Designing a minibinder for an Actinomadura NUDIX protein

A phenylalanine near the end of the target's chain offers a broad aromatic ring in a site made mostly of strands and loops. The target is a NUDIX domain-containing protein from Actinomadura, possibly a single domain of it, and the binder has 63 residues and two helices. Every structure and binding verdict here comes from prediction, not measurement.

Target sequence: MTPADAQAKPAPYTCVVDAMLILVRDGKVLLAQRQGTGYADGCWNLPSGKLEAGETVTHATVREGLEEIGVHITEDDLDFVHLCHYRNSRGEARMGVFFTARHWKGEPHNAEPHKCAQIDWFPFDALPEATYPYTAEGLAAYRRGVLFNAVGWH

Starting binder: MTEAQRENKRYALRVLAGIIRMLKENLAELEREGGEEARRQAEDVRHLIRVFEEIQEVVMAIN

Backbone model:
Amino acid sequence: MTPADAQAKPAPYTCVVDAMLILVRDGKVLLAQRQGTGYADGCWNLPSGKLEAGETVTHATVREGLEEIGVHITEDDLDFVHLCHYRNSRGEARMGVFFTARHWKGEPHNAEPHKCAQIDWFPFDALPEATYPYTAEGLAAYRRGVLFNAVGWH
Amino acid sequence: MTEAQRENKRYALRVLAGIIRMLKENLAELEREGGEEARRQAEDVRHLIRVFEEIQEVVMAIN
């Protein structure tokens, strides 16, 4: 730990931003089941990941779609649908930005088998019981046309 | 859009404005500090400001 890491004064507030991808086909949404990560394994989640330095949120959404499920999306085909200020069970807060895609190329498949047990399509009214709360709340908000929600703060 | 959805839009815009304002204050403080570490942190904060301003524009455009 360097002297700079001694944290003589509080670091400025920063925010983790997650790009969350909602693919819809035949009235169903695509989810991926987490495995082998040591966190929330067995839960179903949207294809998603953290915004990286120097990246726009739509670019991050396209990148995660390719990395996790092997689909190619043009950024202009993404539609913003929901913003979630989410606080997880460990008290860690983040901002989830949810997009749908009007079009994509390629058949979704499990492109990260060491971190994902399987992917599958679910009806919106029959999501798996082990759906991660972040995902479940975002999907419910999307269906209702809710633009912003704060989850896990009370 | 319904009245409930319009109210939610106003709420979303208030939250986004607050986040952007706080980030701009953090940026101003980092720019006053100077130095290599503060400059690196300032770039990260500028990036977040751009991201939230983008989201704000999208939300404002929803009718």

Mutations are always in the binder, and each variant is compared with the parent sequence, the best design so far.

1. Problem: Is leucine in place of Val58 expected to increase affinity for the target? Solution: Yes, a large increase is expected. The starting binder has no reliable placement, whereas Leu58, on helix 2, rests against target Phe80 and Phe99. The longer hydrocarbon side chain probably reaches these rings better. This variant becomes the parent sequence.

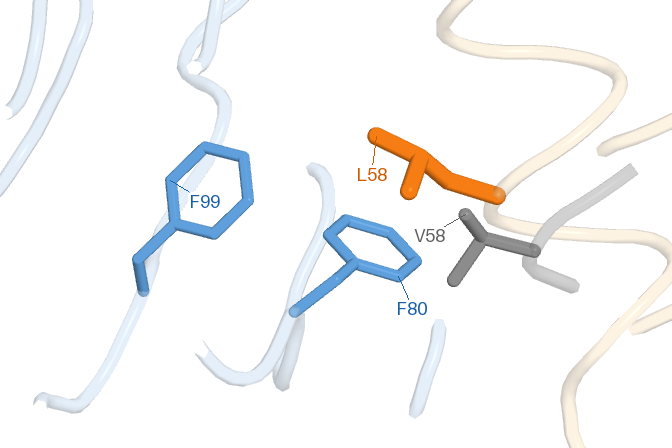
Leucine (orange) in place of Val58 (gray), beside target Phe80 and Phe99 (blue). Only one of the repeated predictions is pictured each time, with dashes for its possible hydrogen bonds; the text follows the consensus of the predictions, so the two can differ.

2. Problem: State whether serine in place of His47, leucine in place of Val51 and glutamine in place of Glu54 are together favourable or unfavourable for binding. Solution: Strongly unfavourable, by prediction. Along helix 2, position 47 loses target Ala53 through Glu55, and position 54 loses target Thr56 and Val57, backbone hydrogen bonds included. Leu51 trades target Leu51 for Val57. No single mutation can be blamed.

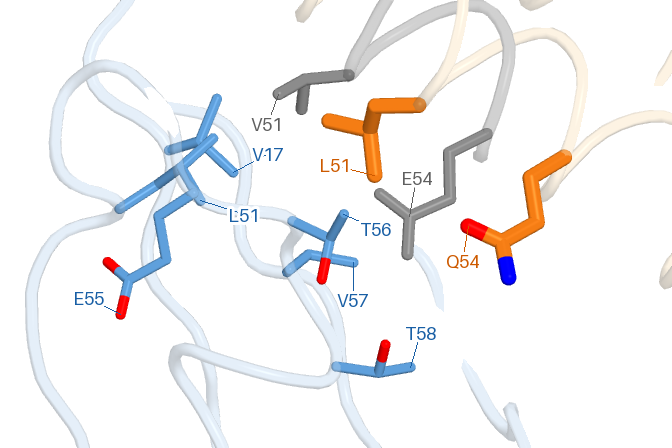
Leucine in place of Val51 and glutamine in place of Glu54, near target Val17, Thr56 and Val57.

3. Problem: Is the interaction likely to be reinforced by asparagine in place of Val51, methionine in place of Leu58 and tyrosine in place of Val59? Solution: No, it is predicted to be undermined. Met58 keeps both target phenylalanines, Tyr59 adds target Leu83 and Leu147, and Asn51 gains backbone hydrogen bonds but leaves target Val17. Burying a polar amide may cost more than those bonds repay, though its effect is not isolated.

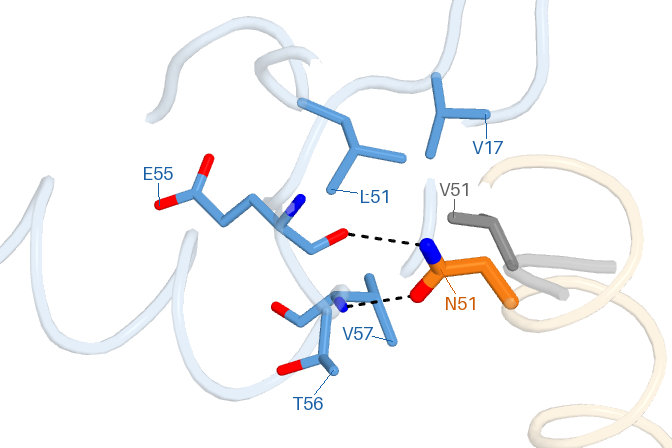
Asparagine in place of Val51, near target Val17, Leu51, Glu55 and Val57.

4. Problem: True or false: a variant with lysine in place of Tyr11, methionine in place of Ala12 and isoleucine in place of Val15 would outperform the parent sequence. Solution: False, it is predicted to underperform badly. All three original helix 1 residues touch target Phe148, and the variant has no dependable bound arrangement. Together the mutations probably spoil the fit around that ring.

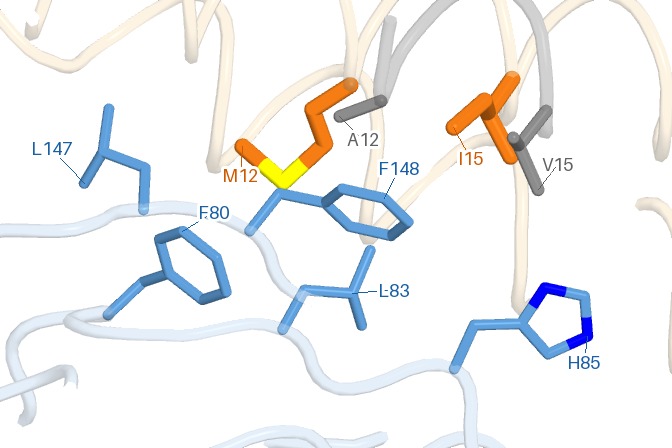
Methionine in place of Ala12 and isoleucine in place of Val15, near target His85 and Phe148.

5. Problem: What verdict would you give phenylalanine in place of Leu16? Solution: Unfavourable; computed binding falls sharply. Leu16, on helix 1, lies against target Leu83, and this mutation alone leaves the binder's placement uncertain. The rigid ring may be too bulky here.

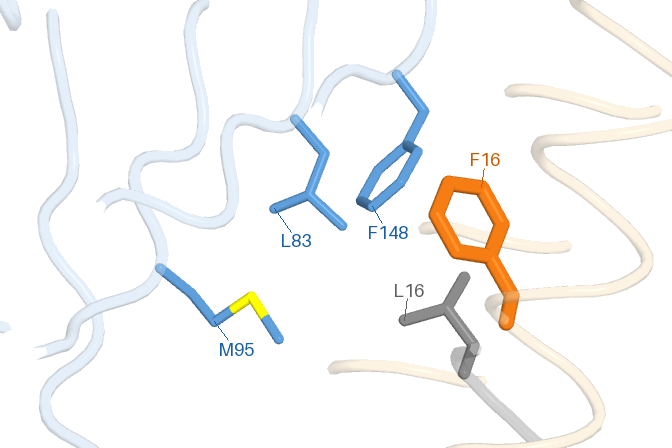
Phenylalanine in place of Leu16, near target Leu83, Met95 and Phe148.

6. Problem: Tell me plainly whether tryptophan in place of Val51 helps or harms binding. Solution: It harms predicted binding. Trp51 keeps target Val17 and Leu51, adds Glu52 and bonds to the Glu55 backbone. However, binder His47 loses its hydrogen bonds to target Gly54 and Glu55, suggesting that the large indole crowds this loop.

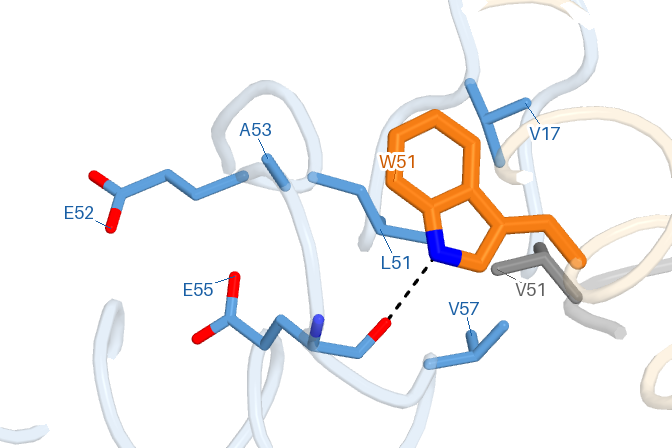
Tryptophan in place of Val51, near target Val17, Leu51, Glu52 and Glu55.

7. Problem: Are arginine in place of both Asn26 and Glu29, and glutamine in place of His47, expected to increase affinity? Solution: No; a large decrease is expected. On helix 1, position 26 loses its hydrogen bond to the target Tyr13 backbone, and charge reversal at 29 removes a salt bridge to target Lys9. Gln47 retains only a bond to target Gly54. Any of these losses could contribute.

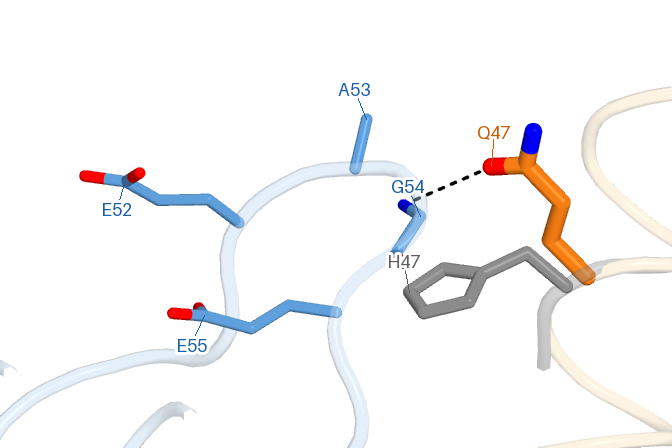
Glutamine in place of His47, beside target Glu52 through Glu55.

8. Problem: State whether histidine in place of Leu58 is favourable or unfavourable for binding. Solution: Unfavourable, as modelled. Both side chains touch target Phe80 and Phe99, so the contacts alone do not explain it. The polar imidazole presumably suits this oily patch less well.

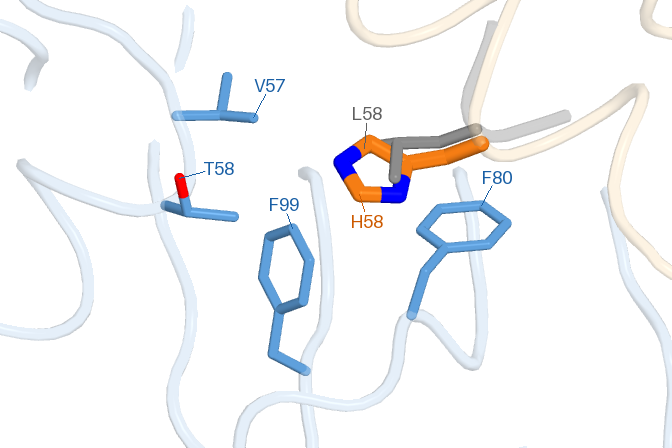
Histidine in place of Leu58, beside target Phe80 and Phe99.

9. Problem: Is the interaction likely to be reinforced by leucine in place of Val15, glutamine in place of Glu54 and tyrosine in place of Leu58? Solution: No, it is predicted to weaken greatly. Leu15 keeps target Phe148 but loses His85, while Gln54 only grazes the target and drops the Val57 backbone bond. Tyr58 still meets both target phenylalanines, though its bulk may shift helix 2. The causes cannot be separated.

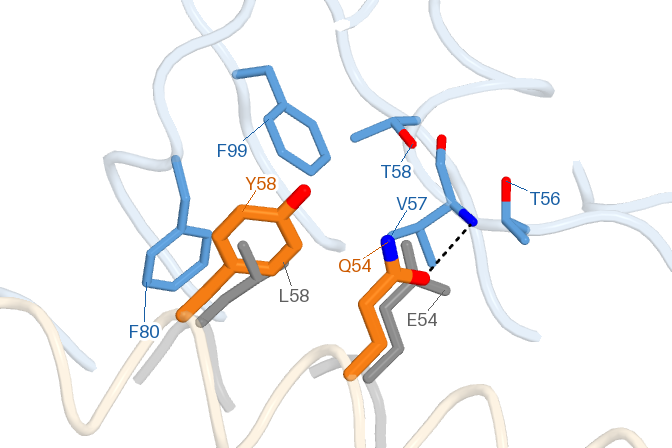
Tyrosine in place of Leu58 and glutamine in place of Glu54, near target Val57, Phe80 and Phe99.

10. Problem: True or false: a variant with arginine in place of Asn8, glutamine in place of His47 and valine in place of Ile55 would outperform the parent sequence. Solution: False, it is expected to fall far short. No convincing complex emerges. In the parent sequence, Asn8 on helix 1 bonds to the backbone of target Leu147 and Phe148, and Ile55 on helix 2 meets target Val57, Leu83 and Val97. Arginine may be too long for the first role, and valine too short for the second.

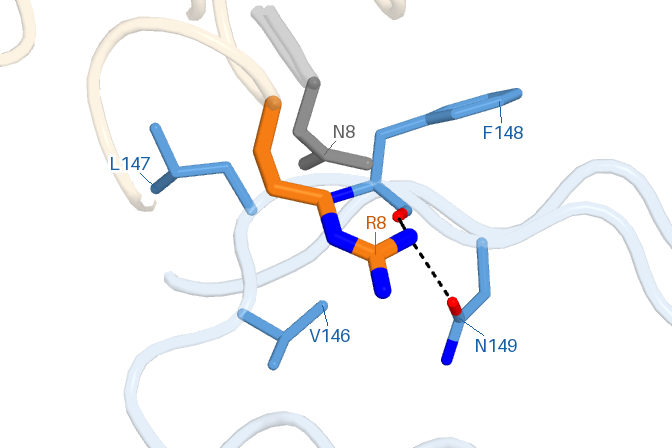
Arginine in place of Asn8, beside target Leu147 and Phe148.

11. Problem: What verdict would you give methionine in place of His47? Solution: Neutral; predicted binding is about flat. Met47 touches only target Ala53, giving up the bonds to Gly54 and Glu55. Those bonds therefore seem dispensable, perhaps because nonpolar contact compensates. The parent sequence stays.

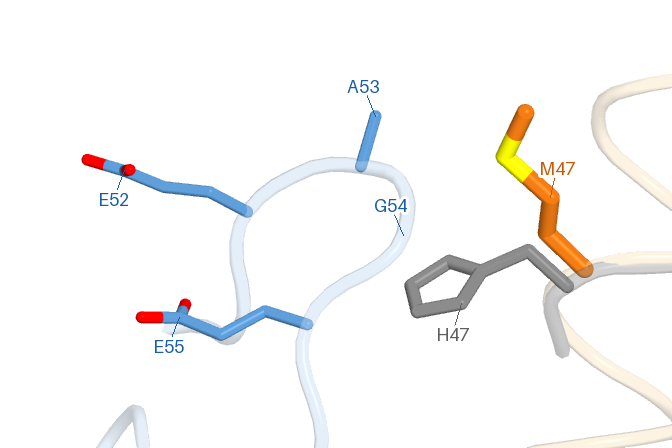
Methionine in place of His47, beside target Ala53, Gly54 and Glu55.

12. Problem: Tell me plainly whether valine in place of Ile62 helps or harms binding. Solution: It helps, according to the prediction. From the loop ending the binder, both residues contact target Phe80 and Leu147, so the contacts leave the gain unexplained. The smaller side chain may settle more easily. Val62 joins Leu58 in the parent sequence.

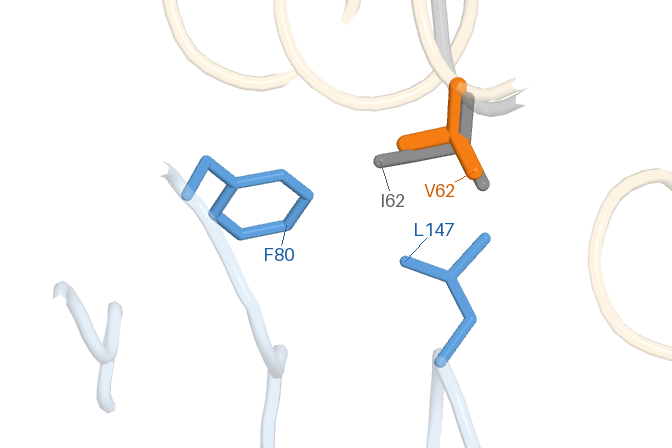
Valine in place of Ile62, beside target Phe80 and Leu147.

13. Problem: Are glutamate in place of Leu16, histidine in place of Asn26 and tyrosine in place of His47 expected to increase affinity? Solution: No; a steep decrease is expected. Tyr47 still bonds to the target's loop, but His26 loses the target Tyr13 bond, and Glu16 sets a charge against nonpolar target Leu83. That mismatch is a plausible cause, untested alone.

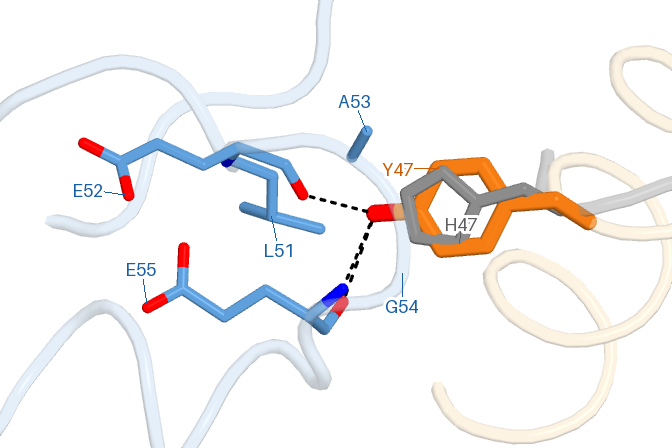
Tyrosine in place of His47, beside target Glu52 through Glu55.

14. Problem: State whether glutamine in place of Asn26 is favourable or unfavourable for binding. Solution: The prediction is unfavourable. Gln26 keeps target Pro12 and the Tyr13 backbone bond, and even adds packing against Tyr13, so contacts do not account for the decline. A longer, more flexible side chain may cost more to hold still.

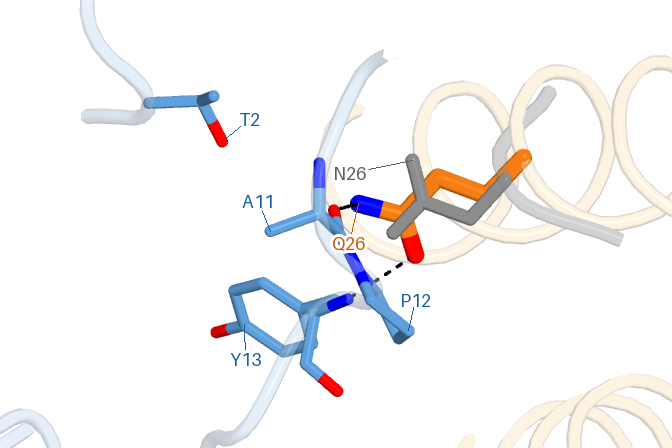
Glutamine in place of Asn26, beside target Pro12 and Tyr13.

15. Problem: Is the interaction likely to be reinforced by phenylalanine in place of His47, alanine in place of Val51 and leucine in place of Phe52? Solution: Yes, reinforcement is predicted. Phe47 exchanges backbone bonds for packing along target Leu51, Glu52 and Ala53. Ala51 hardly reaches the target, and Leu52 keeps target Met95 while releasing Val17 and Cys15, the latter now met by binder Leu48. Smaller neighbours may let the new ring lie closer, but the credit belongs to the set. All three enter the parent sequence.

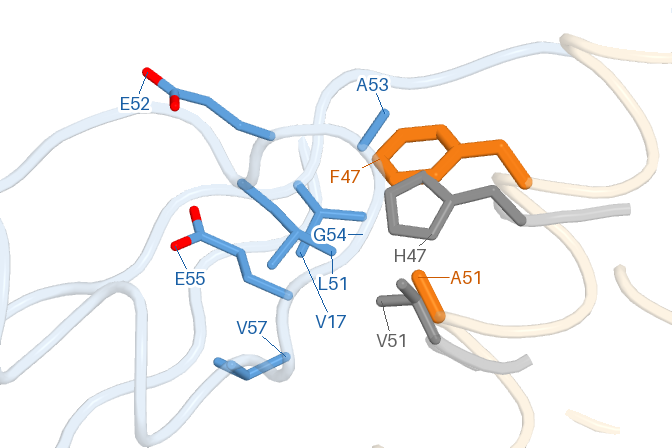
Phenylalanine in place of His47 and alanine in place of Val51, near target Val17, Leu51, Glu52 and Ala53.

16. Problem: True or false: a variant with arginine in place of Asn8, valine in place of Ile55 and methionine in place of Leu58 would outperform the parent sequence. Solution: False, its predicted binding is far poorer. The binder can no longer be placed reliably. Asn8's backbone bonds and the packing of Ile55 and Leu58 are probably disturbed together. Arg8 and Val55 also coincide in variant 10, so their effects remain entangled.

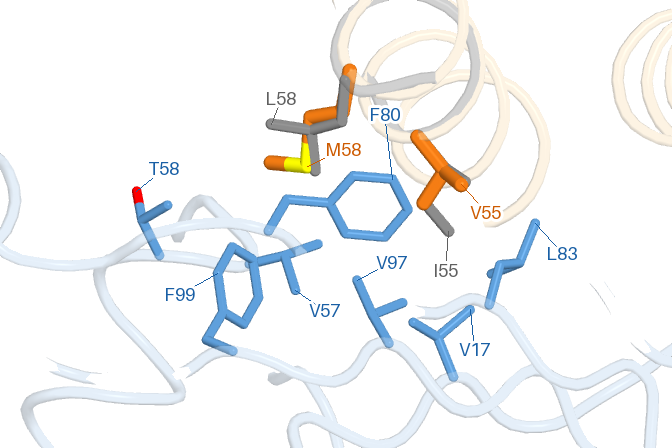
Valine in place of Ile55 and methionine in place of Leu58, overlaid on the parent's pose near target Phe80, Leu83, Val97 and Phe99.

The best design is variant 15, predicted to bind far better than the start. It carries Phe47, Ala51, Leu52, Leu58 and Val62.

Final binder: MTEAQRENKRYALRVLAGIIRMLKENLAELEREGGEEARRQAEDVRFLIRALEEIQELVMAVN

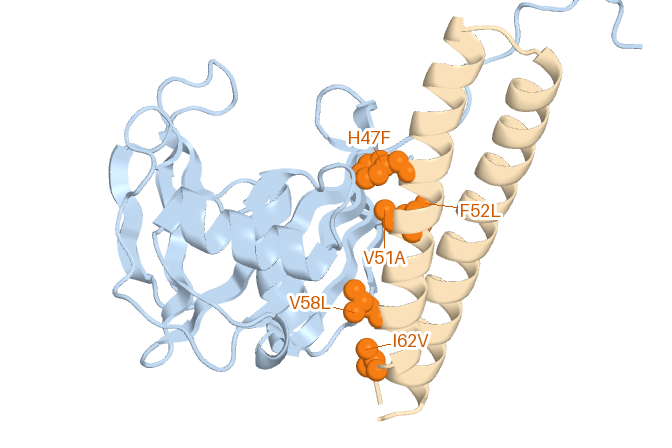
The final complex, with the target pale blue, the binder pale orange and side chains that differ from the start as orange spheres.

The predictions favour a largely hydrophobic face with carefully sized side chains. The clearest preferences are leucine at binder position 58, against target Phe80 and Phe99, and valine at 62, against target Phe80 and Leu147. Binder Ile55 covers target Leu83 and Val97, and phenylalanine at 47 is favoured together with the smaller Ala51 and Leu52. On helix 1, Tyr11, Ala12 and Val15 surround target Phe148, Leu16 meets target Leu83, and Ile19, Met22 and Leu23 cover target Tyr13.

Among polar residues, the predictions prefer asparagine to glutamine at 26. Binder Asn8 and Glu54 bond to the target backbone and seem worth keeping, although neither is mutated alone. Avoid bulky rings at 16 and 51 and histidine at 58, and do not assume that extra contacts mean stronger predicted binding.